# Shaping a minibinder against a CENP-V/GFA domain protein

The target is a CENP-V/GFA domain-containing protein from the leotiomyceta fungi, and the sequence used may be just one domain of it.

Target sequence: MATTGSCSCGNIKWAFSGEPIVSCICHCNRCKRSNGSLCSLNLIVPAPSFRLPSGTPKAFTTQGGSGADATSHFCENCGSQLYITSSAAPGLVIIKSGTIDDVGLLEEKFKPTVEIHCDSKLGFVPNLTATSFAGQMPR

Its site is a set of largely hydrophobic strands bordered by loops. An 84-residue minibinder meets this surface with its second and third helices.

Starting binder: SGLNLTDEMDADEALAEAERVMKQAEKEGTVGEAALEYGPRIIKRFRQLMAEADDDDEDDRRHKKRLREWRDYLQAVIAMVLLN

Computed backbone of the complex, before any changes:
């Protein structure tokens, strides 16, 4: 069964098959800035399961703390950020969960189970998952 | 060598294999790399084992808790590597 999503204007559509590896919340400041929000909501999926049935997003690449490239893929017409790819993990795609067509799935099947960078979580935000992690893992 | 996780392994064997690989990665300072390389397969297998568990069986409840903890940990490490 395929899960689908789209940008606000509908020009770009994505899909993935099967289960995500993880549904997670990230409270880091980069996520706040890139989403203009409290945090980010993410579905991480295997790249072979991910496809773009319609449209071609524009890309914007920055370098992360590890030195790996992080590329945001967004709709240049409406501005919606759809997914991120990383040169550190070319086999994975990080979908911005809010672009899912059926938002009810985020309440059930794809409800986030972990939240990370909670040392940067805004103080007025309660814990949103049962499992939370403060910050960056040791190497 | 790498991850030796098979469909024939029971929960104890699968947990031991995941622990072996990730403990070695901790010693080598390569936890992030190991989670990206092996994590998806471990998460998939642990989901299967949790789905097969009998909630009325005490051993299965205990295994299910450990499988869930490992899944959540690996999911978090993968997310941290990719999102920061």
């Amino acid at each position: 069964m395929a899960t689908t999503g789209s940008c606000s204007c509908g020009n770009i559509k994505w899909a993935f098959s099967g289960e995500p590896i993880v549904s997670c919340i990230c409270h880091c400041n980069r996520c706040k800035r890139s989403n203009g929000s409290l945090c980010s909501l993410n579905l991480i999926v295997p790249a072979p399961s991910f496809r773009l049935p319609s449209g071609t997003p524009k890309a914007f690449t920055t370098q992360g703390g590890s030195g790996a490239d992080a590329t945001s893929h967004f709709c240049e017409n409406c501005g919606s950020q759809l997914y991120i790819t990383s040169s550190a993990a070319p086999g994975l795609v990080i979908i911005k969960s809010g672009t899912i067509d059926d938002v009810g799935l985020l309440e059930e099947k794809f409800k986030p189970t972990v939240e990370i960078h909670c040392d940067s979580k805004l103080g007025f935000v309660p814990n949103l998952t049962a499992t939370s992690f403060a910050g960056q893992m040791p190497r | 060598s790498g991850l030796n996780l098979t469909d024939e392994m029971d929960a104890d064997e699968a947990l031991a294999e995941a622990e072996r690989v990730m403990k070695q990665a901790e010693k080598e300072g390569t936890v992030g790399e190991a989670a990206l390389e092996y994590g998806p397969r471990i998460i998939k297998r642990f989901r299967q084992l949790m789905a097969e568990a009998d909630d009325d069986d005490e051993d299965d409840r205990r295994h299910k808790k450990r499988l869930r903890e490992w899944r959540d940990y690996l999911q978090a490490v993968i997310a941290m590597v990719l999102l920061n």

Every structure and every verdict on binding here comes from computation, not experiment. Each round makes one change to the parent, the best design so far.

## The polar contacts and the periphery

Binder Arg47, in helix 2, forms a salt bridge with target Glu19 and hydrogen-bonds to the backbone of Pro20 and Ile21. With lysine in place of Arg47, would binding get stronger?

Result: No, predicted binding stays about the same, and the parent stands. Lysine keeps only the bond to target Pro20, while binder Ile78 gains contact with target Val22. The salt bridge appears dispensable here.

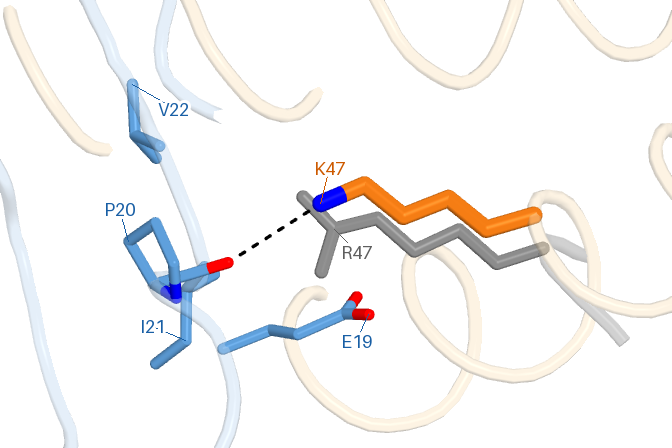
Lysine in place of Arg47 near target Glu19, Pro20 and Ile21, with the old side chain gray, the new one orange and target residues blue. Here and below, any dashes link polar atoms that lie close in one sampled model; the discussion ignores those that don't recur across predictions.

Binder Gln75, in helix 3, touches target Val22 and hydrogen-bonds to Thr113 and the Ile21 backbone. Does alanine in place of Gln75 outperform the parent?

Result: No, they are predicted to perform alike, so glutamine stays. Alanine keeps just the contact with target Val22. Perhaps the hydrogen bonds only repay the cost of taking polar groups out of water.

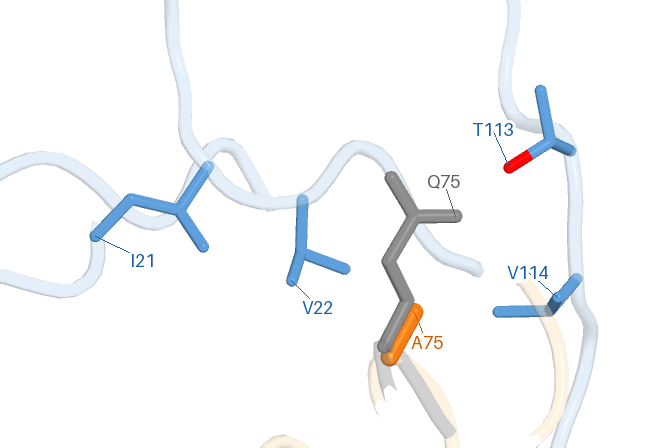
Alanine in place of Gln75, near target Ile21, Val22 and Thr113.

Binder Glu33, in helix 2, has no lasting contact with the target. Does aspartate in place of Glu33 retain, exceed or fall short of the parent's binding?

Result: It retains the predicted binding and is not adopted. The shorter side chain has the same charge and likewise stays out of the interface.

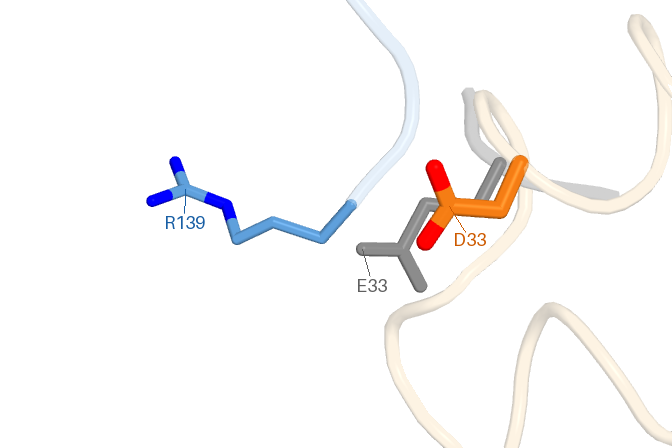
Aspartate in place of Glu33, with target Arg139.

Binder Asp72, in helix 3, lies against target Val114 and Thr131, hydrogen-bonding to the latter. Would you expect tyrosine in place of Asp72 to help the binder engage?

Result: No, it is predicted to hinder engagement, and aspartate stays. Tyrosine touches target Thr113 instead, and the hydrogen bond is gone. The ring probably cannot fit where the short polar side chain sits.

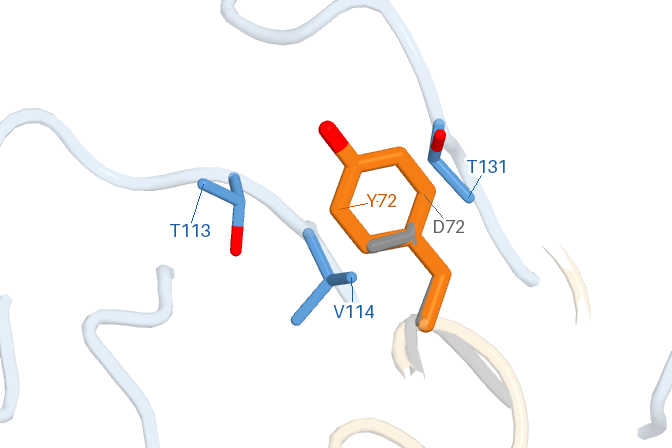
Tyrosine in place of Asp72, near target Thr113, Val114 and Thr131.

## The tip of helix 3

Binder Leu82 rests on a hydrophobic patch formed by target Ile44, Leu92 and Ile94. Is binding impaired by isoleucine in place of Leu82?

Result: No, predicted binding is preserved, and the parent stands. Isoleucine trades target Ile44 for Ala89, and binder Val81 reaches target Met137. Similar size and greasiness seem to give a similar fit.

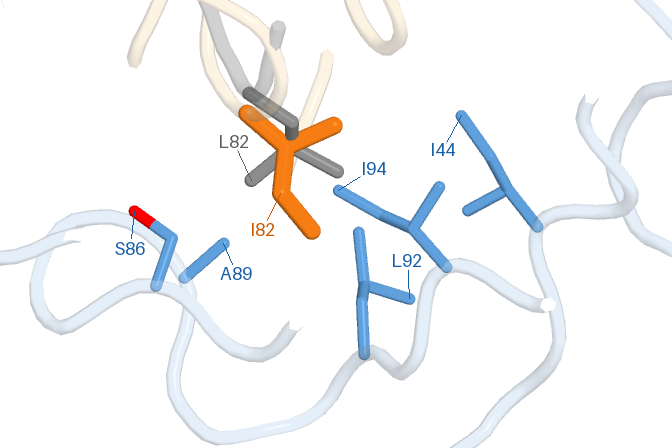
Isoleucine in place of Leu82, near target Ile44, Ala89, Leu92 and Ile94.

The binder's leucine therefore still covers that patch. With alanine in place of Leu82, would binding get stronger?

Result: Yes, it is predicted to strengthen, and this design becomes the parent. Alanine touches only target Ile94, but its neighbours gain: binder Ile78, Val81 and Leu83 meet target Ile21, Ala88 and Ile94, respectively. Less bulk may let the whole helix settle more snugly.

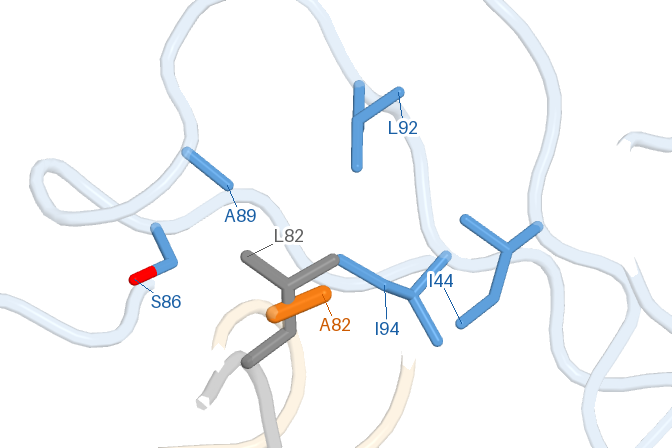
Alanine in place of Leu82, near target Ile44, Leu92 and Ile94.

## Helix 2 and the loop before it

Binder Ile43, in helix 2, only grazes target Ile21. Does valine in place of Ile43 outperform the parent?

Result: No, it is predicted to underperform and is dropped. Valine makes no stable target contact, and the binder shifts. Its Leu36, Pro40 and Arg47 lose their links to target Ala89, Ile21 and Glu19, respectively, although helix 3 gains contacts. Isoleucine may help hold helix 2 in position.

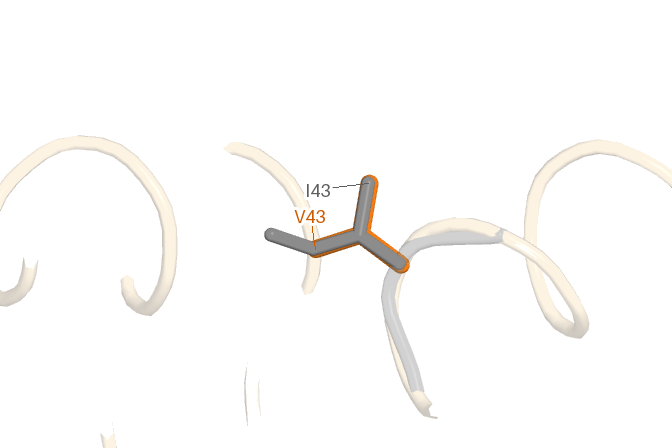
Valine in place of Ile43, with the old binder laid onto the new pose.

Binder Gly29 sits in a loop, without a steady partner on the target. Does alanine in place of Gly29 retain, exceed or fall short of the parent's binding?

Result: It falls far short in the prediction, so glycine stays. Alanine finds no partner either, yet the binder moves and sheds the same helix 2 contacts. Local contacts do not explain this; the loop may need a backbone shape that glycine adopts more easily.

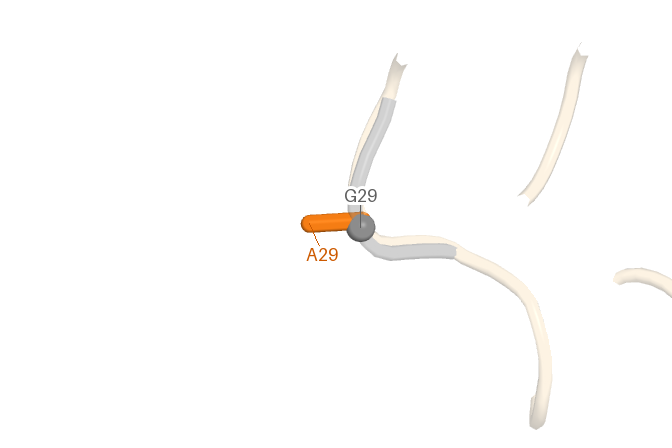
Alanine in place of Gly29, with the old binder laid onto the new pose.

## The binding face of helix 3

Binder Tyr73 leans on target Pro138. Would you expect tryptophan in place of Tyr73 to help engagement?

Result: No, it is predicted to hinder it greatly and is discarded. Tryptophan spreads over target Val114, Gln136, Met137 and Pro138, but the binder shifts and those helix 2 contacts break. In this parent, the larger ring apparently favors a poorer overall placement.

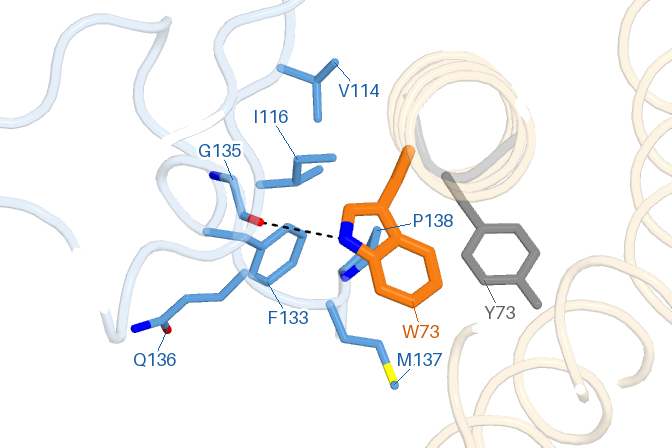
Tryptophan in place of Tyr73, near target Val114, Gln136, Met137 and Pro138.

Binder Ala76 touches target Phe133. Is binding impaired by methionine in place of Ala76?

Result: No, modelled binding is preserved, and alanine stays. Methionine keeps target Phe133 and adds Pro138. There seems to be room for a flexible chain, but no reward for it.

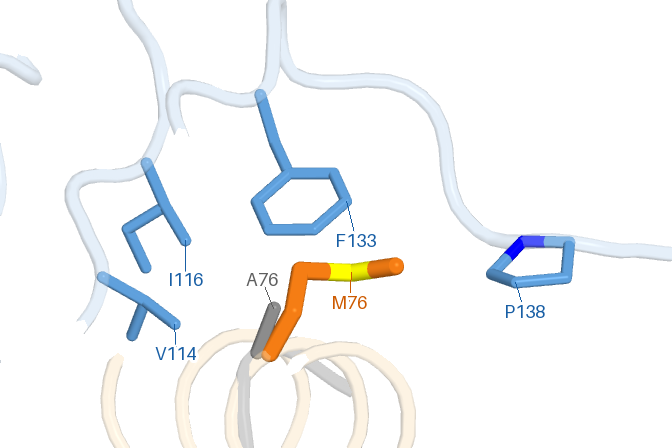
Methionine in place of Ala76, near target Phe133 and Pro138.

Binder Ala82 contacts target Ile94. With tyrosine in place of Ala82, would binding get stronger?

Result: No, predicted binding weakens sharply, and alanine remains. Tyrosine touches target Thr85, Ser86, Ala89, Leu92 and Ile94, with hydrogen bonds to the Ala89 and Leu92 backbone. Yet binder Ile78 and Val81 lose the contacts that came with alanine, suggesting that the ring props the helix away.

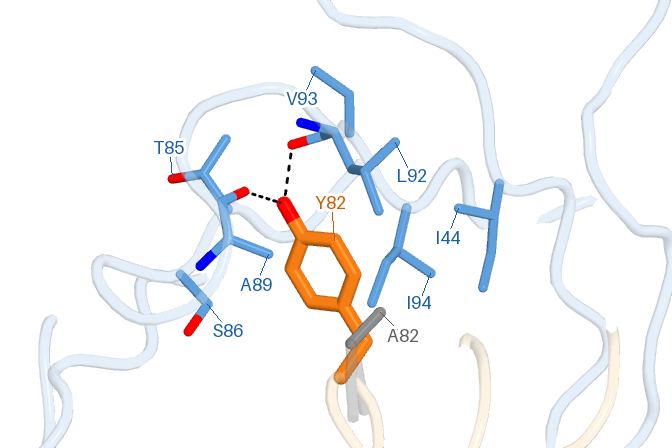
Tyrosine in place of Ala82, near target Thr85, Ser86, Ala89, Leu92 and Ile94.

## Around the target's tail

Binder Val31, early in helix 2, touches target Arg139. Does isoleucine in place of Val31 outperform the parent?

Result: No, it is predicted to underperform by a wide margin and is dropped. Isoleucine meets target Met137 instead, and the binder shifts, again losing contacts at its Leu36, Pro40 and Arg47. This corner may have little room for even one extra carbon.

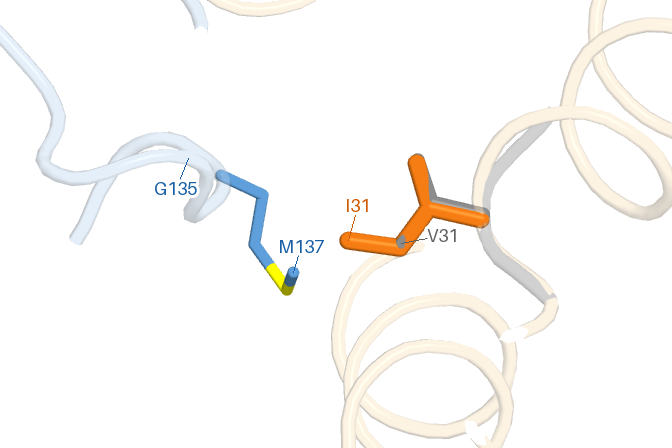
Isoleucine in place of Val31, near target Gly135 and Met137, with the old binder laid onto the new pose.

Binder Met80, in helix 3, lies among target Ile116, Phe133, Gly135 and Met137. Does aspartate in place of Met80 retain, exceed or fall short of the parent's binding?

Result: It exceeds it in the prediction and becomes the parent. Aspartate forms a salt bridge with target Arg139, hydrogen-bonds to His117 and the Met137 backbone, and touches Gln136 and Met137. Its own backbone also bonds to Arg139.

Nearby, binder Ala76 and Val81 gain contact with the tail, and binder Asn84 hydrogen-bonds to target His117, while binder Ile78 and Leu83 lose target Ile21 and Cys26. The likely gain is that a short acid can use polar partners that methionine leaves unengaged.

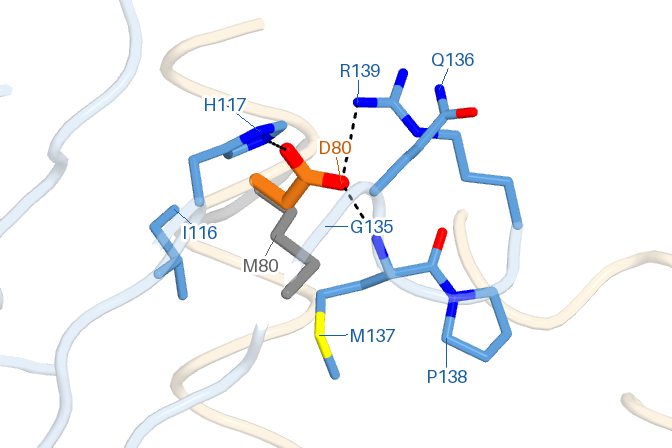
Aspartate in place of Met80, near target His117, Gln136, Met137 and Arg139.

In this parent, binder Glu33 still lacks a steady target contact. Would you expect aspartate in place of Glu33 to help now?

Result: No, predicted engagement seems unaffected, and glutamate stays. Aspartate again has no partner, which probably explains the indifference.

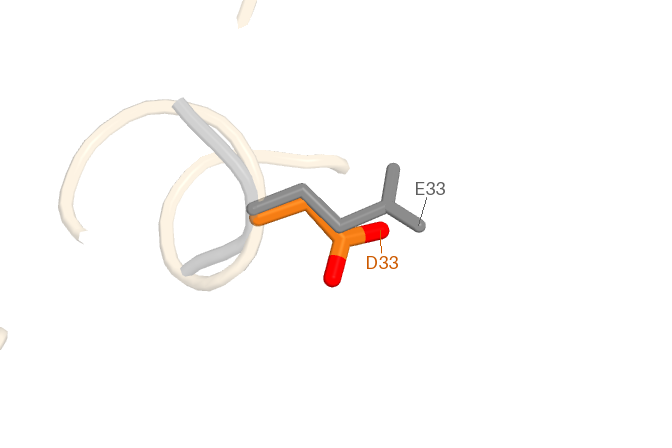
Aspartate in place of Glu33, with no target residue close enough to draw.

Binder Ala76 now touches both Phe133 and Met137 of the target. Is binding impaired by tyrosine in place of Ala76?

Result: Yes, predicted binding is impaired, and the change is dropped. Tyrosine adds target Ile116 and hydrogen-bonds to the backbone from Gly135 to Met137. However, binder Val31 loses target Pro138 and Arg139, and binder Tyr73 loses target Met137. A rigid ring may displace the tail where methionine, tried in an earlier parent, can bend.

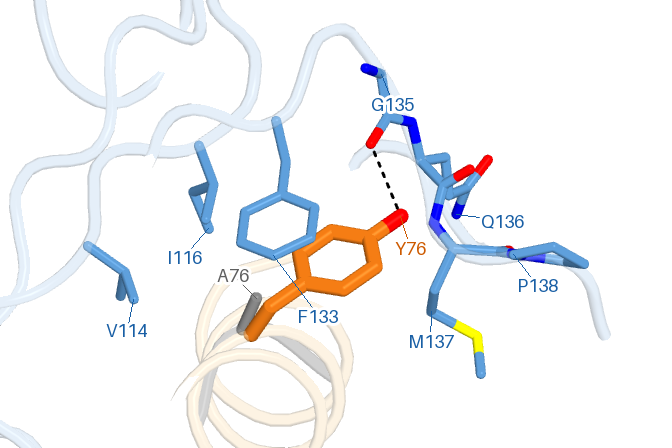
Tyrosine in place of Ala76, near target Ile116, Phe133 and Gly135 to Pro138.

Binder Tyr73 now rests against target Met137 and Pro138. With tryptophan in place of Tyr73 in this parent, would binding get stronger?

Result: No, predicted binding stays about the same, and tyrosine remains. Tryptophan touches target Phe133 and Pro138, and binder Val81 loses target Arg139, but the binder holds its position. Only residue 80 differs from the earlier tryptophan round, so binder Asp80 may anchor the interface enough to tolerate the ring.

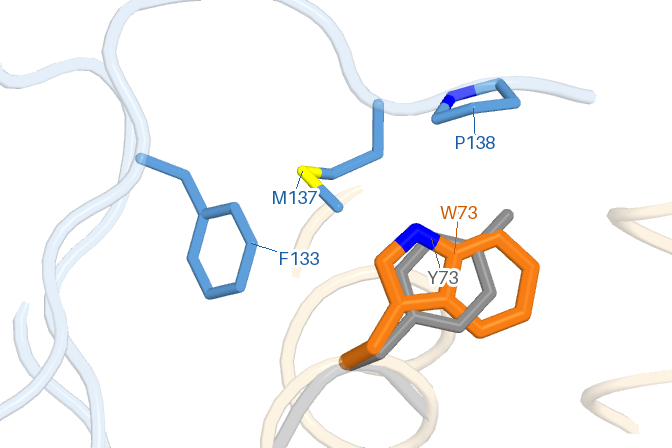
Tryptophan in place of Tyr73, near target Phe133, Met137 and Pro138.

## The centre of the site

Binder Ala79, in helix 3, sits against target Cys24. Does arginine in place of Ala79 outperform the parent?

Result: No, it is predicted to do far worse, and alanine stays. Arginine keeps target Cys24 and reaches Val114 and Ile116, but the binder shifts: its Val31 leaves the tail and its Asp72 leaves target Val114. A long, charged side chain probably fits poorly on this hydrophobic floor, where it finds no salt bridge.

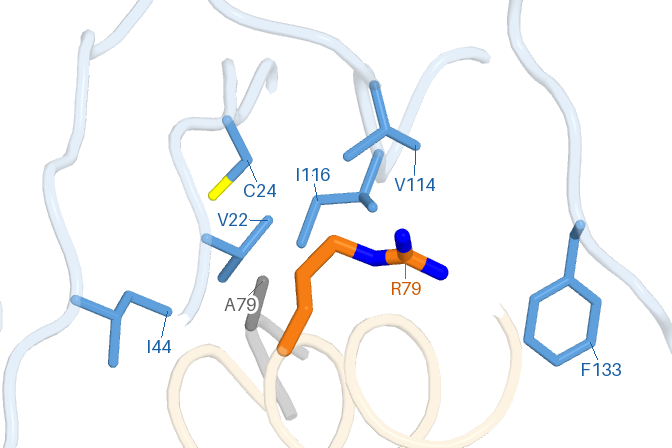
Arginine in place of Ala79, near target Cys24, Val114 and Ile116.

## The interface as a whole

The best design carries alanine in place of Leu82 and aspartate in place of Met80, and is predicted to bind far better than the starting binder.

Final binder: SGLNLTDEMDADEALAEAERVMKQAEKEGTVGEAALEYGPRIIKRFRQLMAEADDDDEDDRRHKKRLREWRDYLQAVIADVALN

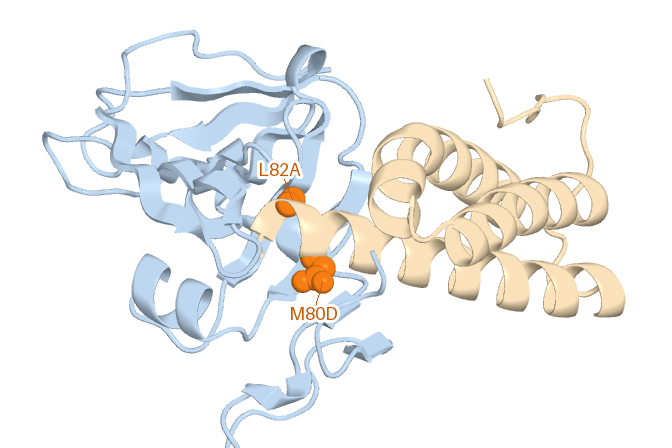
The final complex, with the target pale blue, the binder pale orange and the changed side chains, Asp80 and Ala82, as orange spheres.

What, then, does this target want? The predictions favor a helix laid across its strands, with small side chains at binder positions 79 and 82, facing target Cys24 and Ile94. They favor aspartate at binder position 80, to engage target His117 and Arg139, and aspartate over tyrosine at 72, beside target Thr131.

They also favor keeping binder Gly29, Val31 and Ile43, where even modest changes cost helix 2 its contacts with target Glu19, Ile21 and Ala89. Binder positions 33, 47 and 75 tolerate the substitutions tried, while tryptophan at 73 is tolerated only in the parent with Asp80.

The changes to avoid on helix 3 include tyrosine at 76 or 82 and arginine at 79. Each makes more contacts of its own, yet costs contacts elsewhere and weakens predicted binding.